Substitutions in a minibinder against the TnsD C-terminal domain

A tryptophan on one of the target's helices lies beneath a row of binder side chains, at one end of a site that also includes an exposed loop and many arginines and lysines. The target is a Paenibacillus terrae protein containing the C-terminal domain of the Tn7 transposition protein TnsD, and the binder is helical and 77 residues long. All structures and binding changes here are computed predictions, not observations.

Target sequence: MDWRDLLSTYSDEKIVNLRFKRPDVYRWLYSNDREWLLQYNLDRKTKAGTFVSRVNWVERDLELVSEVEKVCFEIMANTTQTIRITTNEIGRRLYKLPLLSNRLQRLPKTQMILERLNESVGDFQIRRIKNNVRLLHKRVGIPKSWQVKRVSGLRKEVWMKYEKQIEQEIRAVIEEEYL

Starting binder: SLLEELFEKDTLSEMKKFIKEKRNEYYDSDDITENELNELQKASSFIVRINEDPEYAKSLEKALEKDAKKRKKKKKK

Predicted structure:
């Protein structure tokens, strides 16, 4: 039995029409982006009037603030791959980049939190150095400054700019072990 | 629906152009519905991946071409 029986529980003509009109595109989606294909058919509303209702921008703004905060938390929690917090990165992860890039005037609370969460290059570099010093400490013990440069992808000039901060983070990791 | 119109396009260029035009139309309108915005966001995620993943885009183009060839054969009389 193929996946047709699973999809039939939703009984949506959209996927049947896609499969009929675009059989090679349908097979390609099934093999290469099945999660997106399943979402194509799963746009469910429990009330018939919800699909014709005008967009409630206030509710979407509040929901989007929550989604932005969650994505930011996930970026911060990944200390093995430090990624700069920017509107573009958050929009890519939420699949809402065009909305966040071009239409923030309809989303004032989201705009405010994004302005607060955006990292300067300097703040990002410091956070990346902190994360990489701790990552290297687990791997090699007391890391050397050049190892932090290599893992963090720092060019020589940027490495020299942050040399003091790098040494401070190495010292902080050593001190935490004694306490 | 927006998603059905998207897959009526024969090329990635036509798909990208269609979604860009719909994005401009929908985000400037006070009258869009929740369903219309949801469909635009689904289509936008698809276009983002096409733009950022060349292998995904290249293999999708082949599937579009296969379907276009089949439509030409069916219309030949």
């Amino acid at each position: 039995m193929d996946w047709r029986d699973l999809l039939s529980t939703y009984s949506d003509e959209k996927i049947v029409n896609l499969r009929f009109k675009r059989p090679d595109v349908y097979r390609w989606l099934y093999s290469n982006d099945r999660e997106w294909l399943l979402q194509y058919n799963l746009d469910r509303k429990t009330k018939a009037g919800t699909f014709v209702s005008r967009v409630n921008w206030v509710e979407r703004d509040l929901e989007l603030v929550s989604e932005v905060e969650k994505v930011c938390f996930e970026i911060m929690a990944n200390t093995t791959q430090t990624i700069r917090i920017t509107t573009n990165e958050i929009g890519r992860r939420l699949y809402k980049l065009p909305l966040l890039s071009n239409r923030l005037q309809r989303l004032p609370k989201t705009q405010m939190i994004l302005e607060r969460l955006n990292e300067s290059v300097g703040d990002f570099q410091i956070r990346r150095i902190k994360n990489n010093v701790r990552l290297l400490h687990k791997r090699v013990g007391i890391p050397k400054s050049w190892q932090v440069k290599r893992v963090s992808g720092l060019r020589k000039e940027v490495w020299m700019k942050y040399e003091k901060q790098i040494e401070q983070e190495i010292r902080a990791v050593i001190e935490e072990e004694y306490l | 629906s927006l998603l059905e119109e998207l897959f009526e396009k024969d090329t990635l260029s036509e798909m990208k152009k269609f979604i860009k035009e719909k994005r401009n139309e929908y985000y400037d309108s006070d009258d869009i519905t929740e369903n219309e915005l949801n469909e635009l966001q689904k289509a936008s995620s698809f276009i983002v991946r096409i733009n950022e993943d060349p292998e995904y885009a290249k293999s999708l183009e082949k599937a579009l071409e296969k379907d276009a060839k089949k439509r030409k054969k069916k219309k030949k009389k």

Each step makes substitutions in the template, meaning the best binder so far, and is compared with it.

The first step is L60A, in the binder's fourth helix, where the leucine rests on that tryptophan, target W28. Predicted affinity is essentially unchanged, and the template stays. Alanine still reaches W28, so the longer side chain seems dispensable in this background.

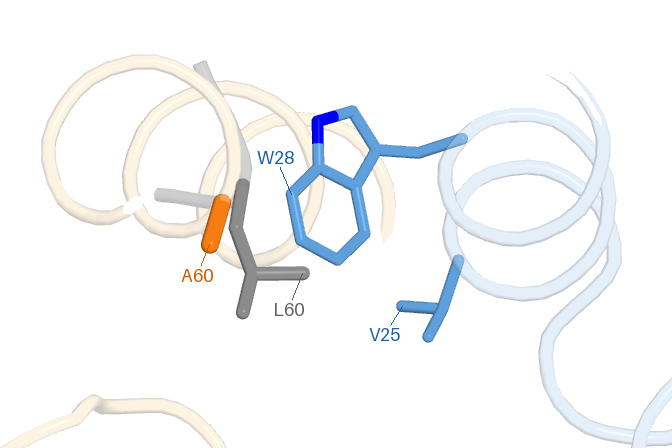
L60A beside target V25 and W28, with the old side chain gray, the new one orange and target residues blue. These views use one predicted model apiece and draw its polar contacts as dashes; the text goes by what most predictions agree on, which may be fewer bonds.

Next comes Y27Q/E34D/S59K. Binder Y27 lies against target P98, L99 and R103, binder E34 holds the target loop at S53 to N56 and pairs with R60, and binder S59 hydrogen-bonds to target W28. The variant has lower predicted affinity. Glutamine touches only target N102, aspartate keeps S53 and R60 but misses V55 and N56, and lysine loses the hydrogen bond. Any of these losses could be responsible.

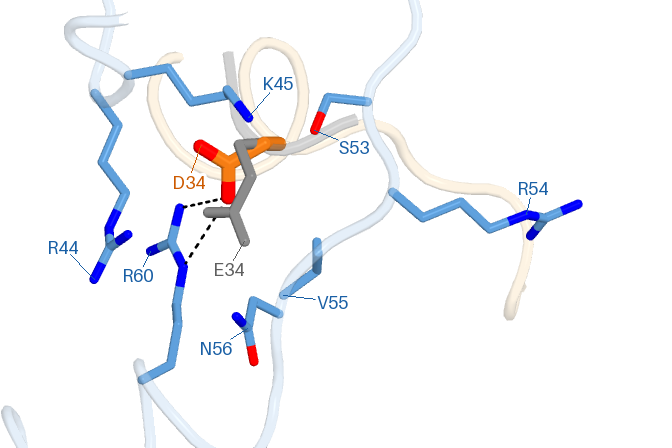
E34D with target S53, V55, N56 and R60.

K58E reverses a charge in the fourth helix, at a position with no lasting target contact. Predicted affinity holds level. The glutamate makes no steady contact either, which probably explains the indifference.

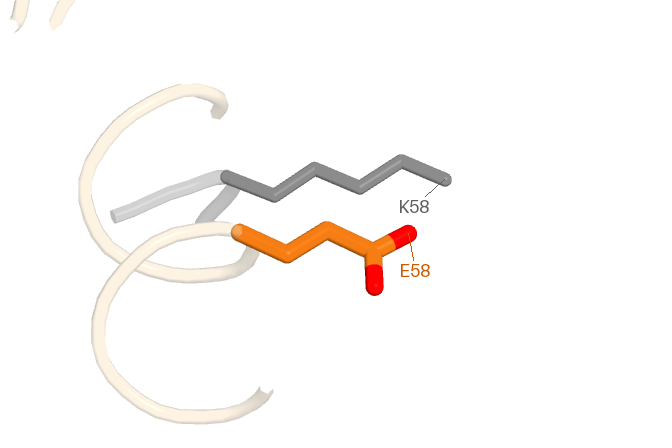
K58E, with no target residue near enough to draw.

Y56Q replaces a binder tyrosine that lies against target W28 and D33 and hydrogen-bonds to D33. Predicted affinity is lower. Glutamine still touches W28 but no longer engages D33, suggesting that the tyrosine's reach to this carboxylate matters.

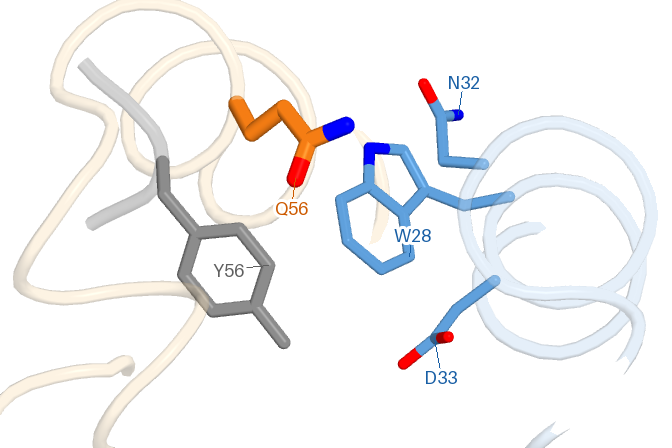
Y56Q with target W28, N32 and D33.

In N24S/N35D/K42Y/R49K, binder N24 only grazes target R103, while the other three sit in the third helix. There N35 rests on target F51, K42 hydrogen-bonds to target W36 and Q39, and R49 pairs with target D33. Predicted affinity is higher, and this becomes the template. The new tyrosine spreads over target W36, Q39, Y40 and D43 and hydrogen-bonds to D43. The aspartate adds a salt bridge to target R44 and a backbone bond to F51, the lysine keeps D33, and the serine makes no steady contact. The added aromatic surface and charge pair are both plausible causes, but neither is isolated.

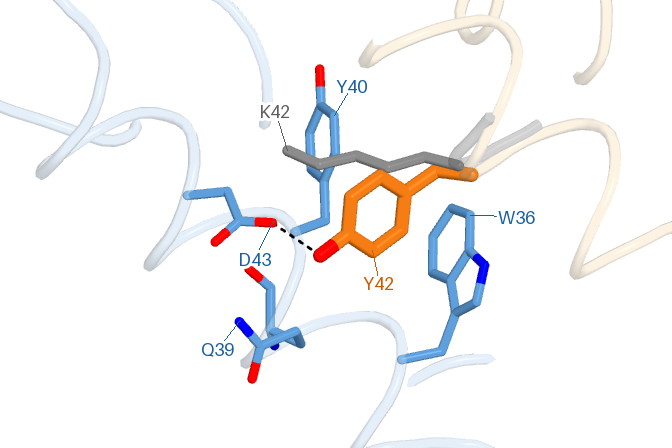
K42Y with target W36, Q39, Y40 and D43.

E34Y/E39Y/R71K alters binder E34, paired with target R60; binder E39, which engages target Y40 and R44; and binder R71, which lies against the like-charged target R22. The result is a much lower predicted affinity. Binder Y34 covers the target loop but cannot form the salt bridge, Y39 has no steady partner, and K71 remains near target R22. Removing two acids from a basic surface is the likeliest cost.

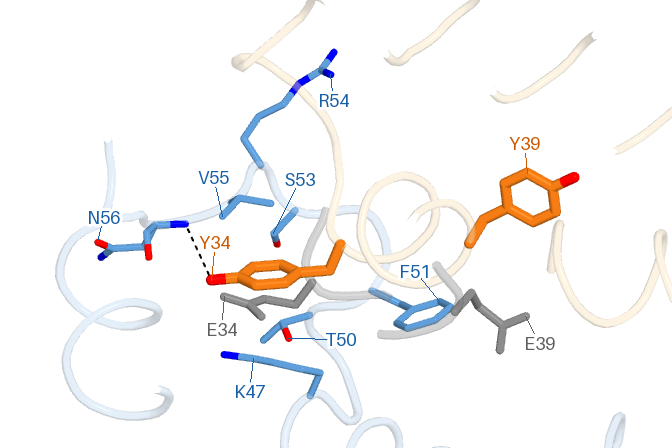
E34Y/E39Y with target K47, F51 and S53 to N56.

Q41D changes a third-helix glutamine that just brushes target R60, Y95, K96 and L99. The model gives a higher affinity, and the substitution is carried forward. Aspartate lies against target K96 and forms a salt bridge with it. Since nothing else is substituted, the gain belongs to this position, probably because a negative charge now answers a basic patch.

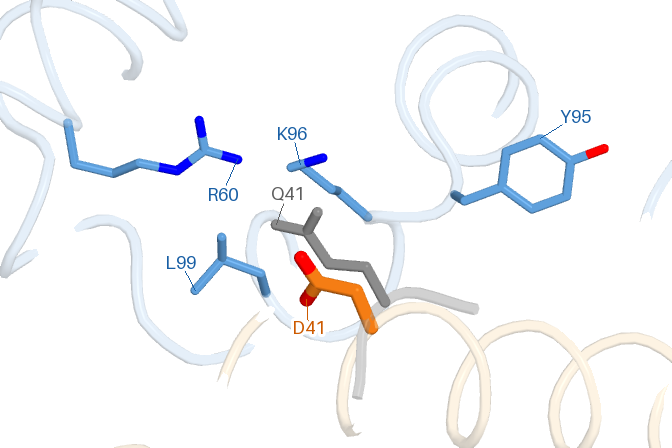
Q41D with target R60, Y95, K96 and L99.

The following step is T33E/D41E/S45A/L64Y. Binder T33 skims the target loop, binder D41 pairs with target K96, binder S45 hydrogen-bonds to target W36, and binder L64 hardly reaches target R22 and V25. Predicted affinity is far lower. Binder E33 stays peripheral, E41 pairs with both target R60 and K96, and Y64 settles on target R22 and V25. Alanine cannot keep the bond to W36, which makes it a suspect, though the contacts do not explain so large a drop.

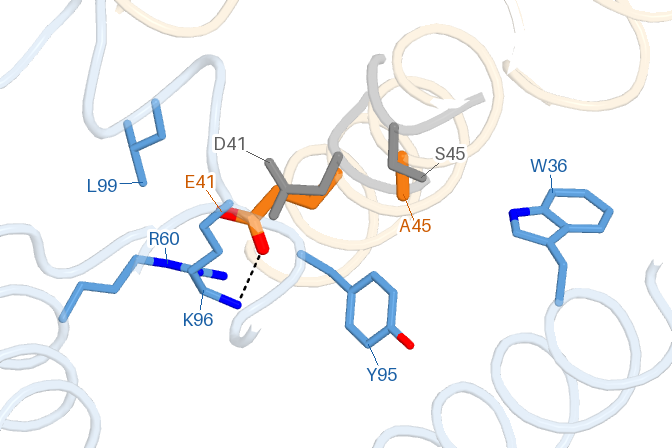
D41E/S45A with target W36, R60, Y95 and K96.

F46W enlarges a third-helix ring that sits on target W28 and L29. This gives a much lower predicted affinity. The tryptophan touches target L29 and W36 instead, and binder L3 loses its contact with W36. The larger ring may crowd a space that phenylalanine already fills.

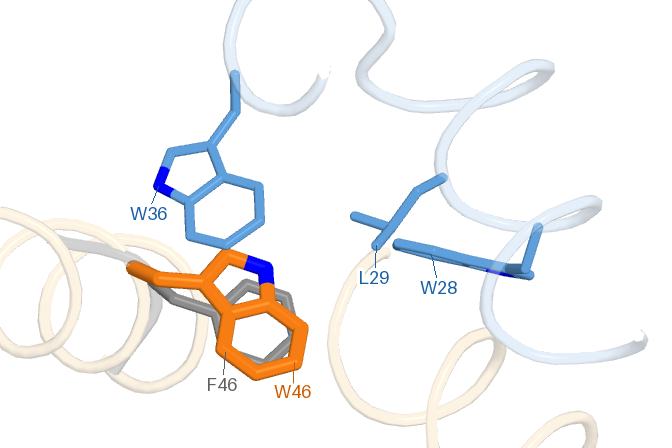
F46W with target W28, L29 and W36.

L60A is now made in the current template, where the leucine again rests on target W28. This time predicted affinity is far lower. Alanine still touches W28 and no contact disappears, so the contacts leave the difference from the first step unexplained.

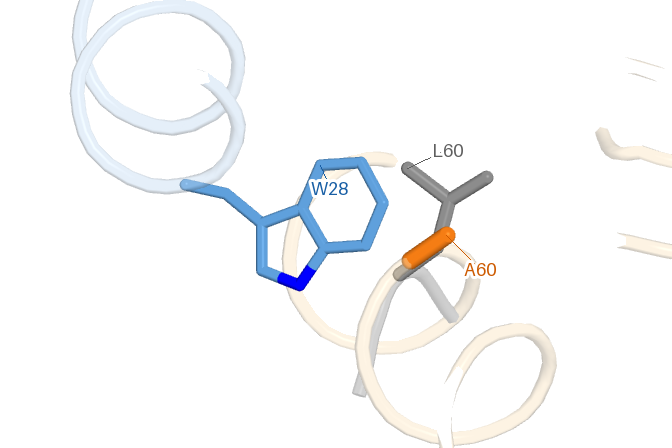
L60A with target W28.

I32V shortens a binder loop residue that lies on target V55 and shares a backbone hydrogen bond with it. There is little change in predicted affinity, and the template stays. Valine gives up the side-chain contact but keeps the backbone bond, which may be the more important of the two.

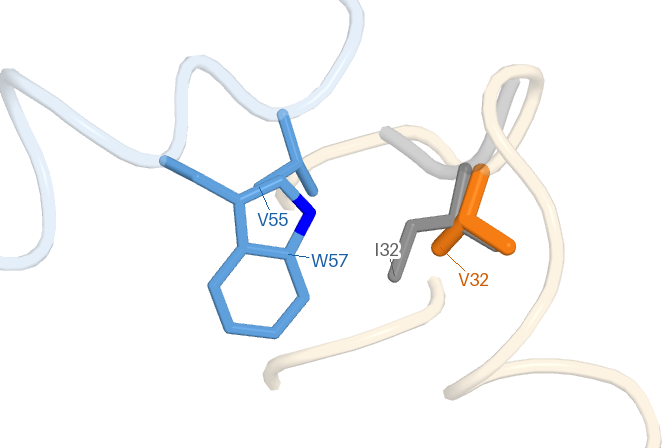
I32V with target V55 and W57.

Y56F removes only the hydroxyl from the binder tyrosine that spans target W28 and D33. Predicted affinity is far lower, and the model cannot place the binder with confidence, so no new contacts can be read. Both replacements for this tyrosine fare worse, and neither supplies its bond to D33, which points to the hydroxyl as important. Why phenylalanine costs more than glutamine is unclear.

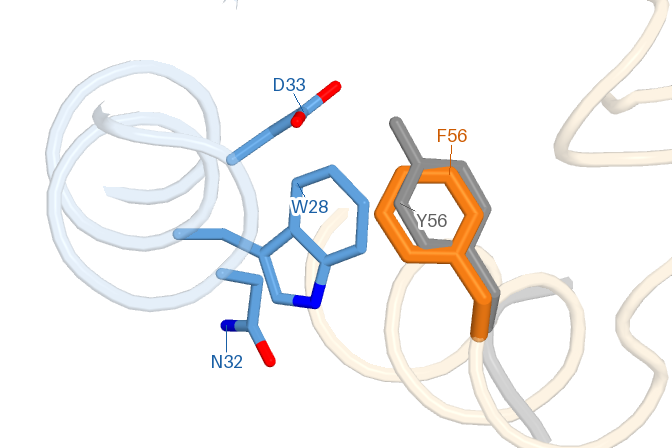
Y56F with target W28, N32 and D33.

R23E/I32V/A63F changes binder residues that rest on target P98, V55 and W28, respectively. Predicted affinity stays about the same, so none is kept. The phenylalanine extends over target D24, V25 and W28, the valine retains V55, and the glutamate only grazes P98. Binder F7 meanwhile loses target L18 and R22, perhaps offsetting the added surface.

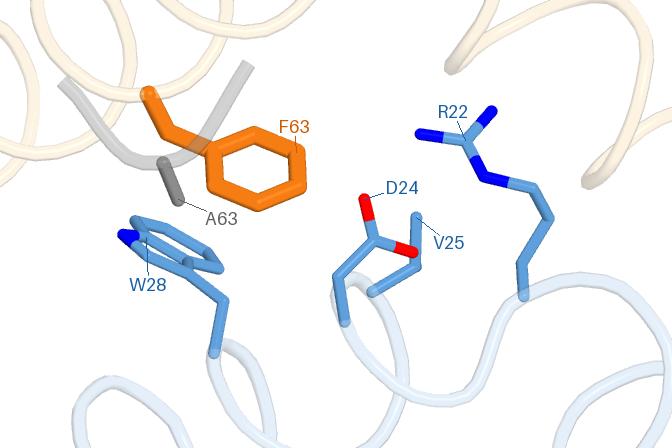
A63F with target R22, D24, V25 and W28.

In I32M/D35R/E39N/F46V, binder I32 holds target V55, binder D35 pairs with target K14 and R44, binder E39 also pairs with R44, and binder F46 covers target W28 and L29. The prediction is a far lower affinity, with no reliable binding arrangement. Losing both acids, placing an arginine opposite basic residues and shrinking a hydrophobic contact could each contribute.

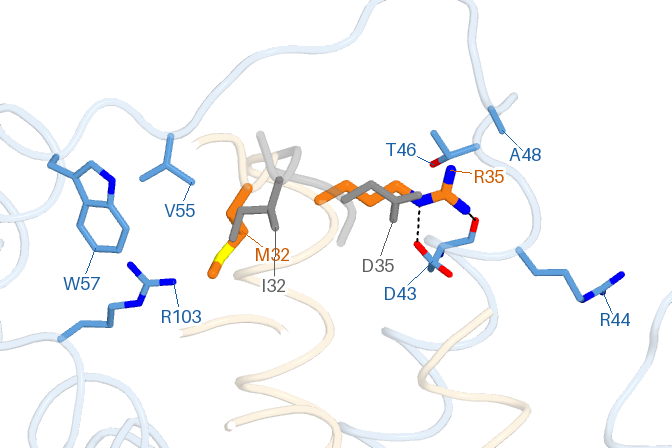
D35R/I32M with target D43, R44, V55 and W57.

R23E/E55K/D67Q follows. Binder R23 touches target P98, binder E55 has no steady partner, and binder D67 pairs with target R22 but sits close to the like-charged target D24. Predicted affinity comes out higher, and all three enter the template. Glutamine hydrogen-bonds to R22 without bringing a charge near D24, the glutamate still touches P98, and the lysine stays clear of the target. Binder E4 and D41 also gain salt bridges to target K21 and R60. Relief of repulsion is a reasonable explanation, though D67Q is not tested alone.

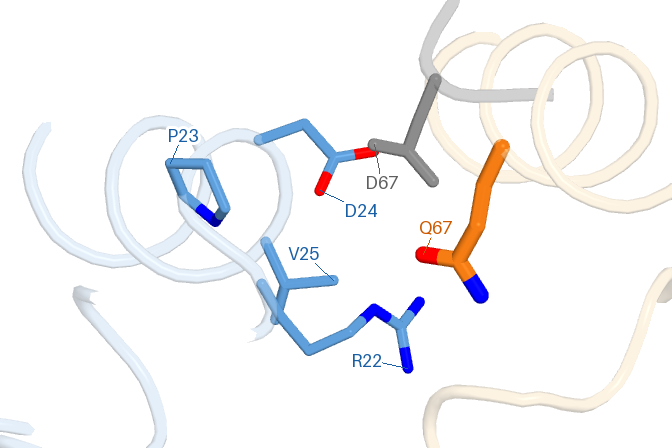
D67Q with target R22, P23, D24 and V25.

F7W/E34H/D35A/V48I alters binder F7, which lies on target V25 and L29; binder E34 and D35, which pair with target R60, K14 and R44; and binder V48, which rests on target L97 and P98. Predicted affinity is much lower. Histidine and alanine keep their backbone bonds to the target but lose the salt bridges. The tryptophan trades target L29 for W28, and the isoleucine loses P98. The missing acids again offer a likely, though not isolated, cause.

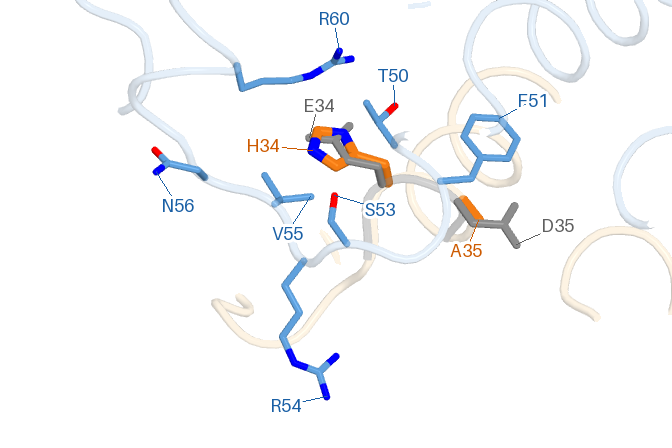
E34H/D35A with target F51, S53, V55 and R60.

In N38A/Y42P/S59E/Q67Y, binder N38 touches target F51, binder Y42 covers the patch around target W36 and Y40, binder S59 hydrogen-bonds to target W28 and N32, and binder Q67 to target R22. Here predicted affinity is far lower, and no trustworthy complex emerges. Proline is the leading suspect, since it removes a broad aromatic contact and tends to break a helix, but the other three may share the cost.

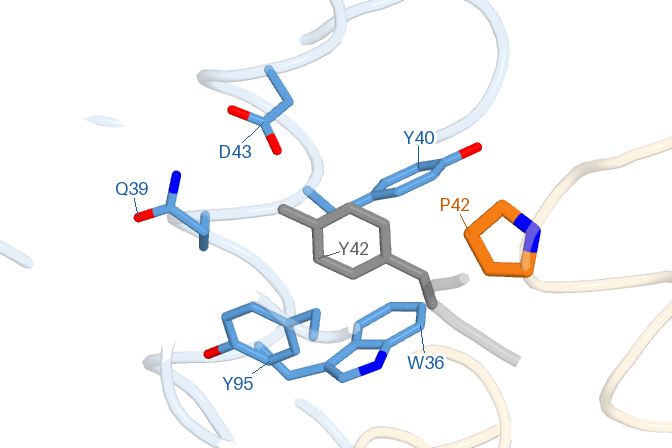
Y42P, laid onto the template's pose, with target W36, Q39, Y40, D43 and Y95.

L60A is made once more, with the leucine still resting on target W28. Predicted affinity barely moves, and the template stays. Alanine keeps the contact as before. This substitution is thus neutral in two backgrounds and costly in one, so its tolerance cannot be assumed.

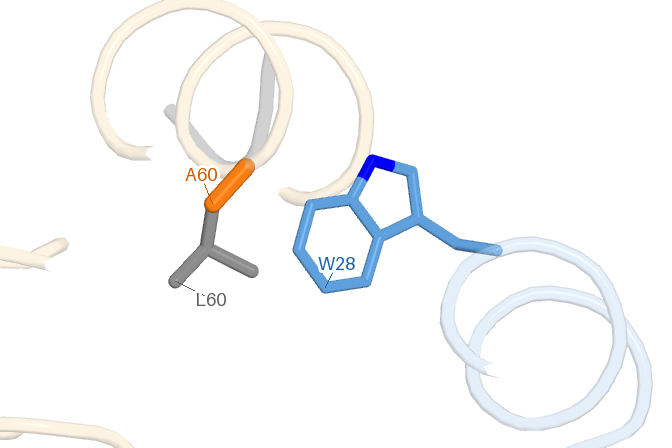
L60A with target W28.

The best design carries N24S/N35D/K42Y/R49K, Q41D and R23E/E55K/D67Q. Its predicted affinity is far higher than that of the starting binder, and its interface is modelled with confidence.

Final binder: SLLEELFEKDTLSEMKKFIKEKESEYYDSDDITEDELNELDYASSFIVKINEDPKYAKSLEKALEKQAKKRKKKKKK

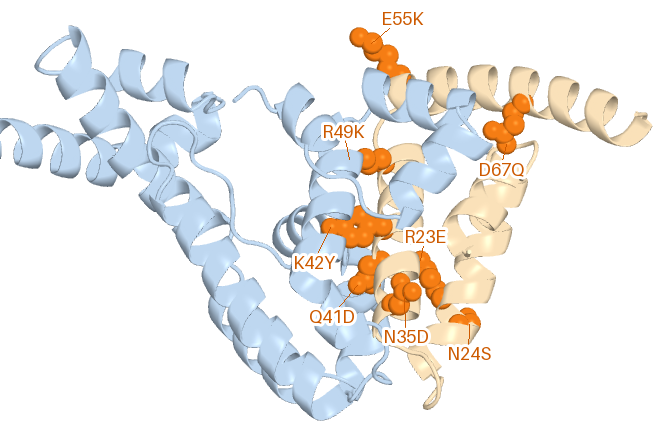
The final complex, with the target pale blue, the binder pale orange and side chains that differ from the start as orange spheres.

The predictions favor acids along the binder's third helix: D41 facing target K96 and R60, E34 facing R60, and D35 and E39 facing target K14 and R44. Only D41 is supported by a single substitution, but every combination that removes one of the other charges fares much worse. Near target D24, the favored design uses a neutral hydrogen-bonding residue at binder position 67.

They also favor particular aromatic residues: tyrosine at binder position 56 to reach target D33, phenylalanine at 46 against target W28 and L29, and, less certainly, tyrosine at 42 over target W36 and Y40. Binder Y27 on target P98, binder S45 at target W36 and the backbone bonds to the target loop look worth keeping. Binder positions 32 and 58 accept the single substitutions tried, while leucine is the safer choice at 60. The changes to avoid are losing the hydroxyl at 56, enlarging the ring at 46, stripping acids from the basic face and, probably, putting proline in the third helix.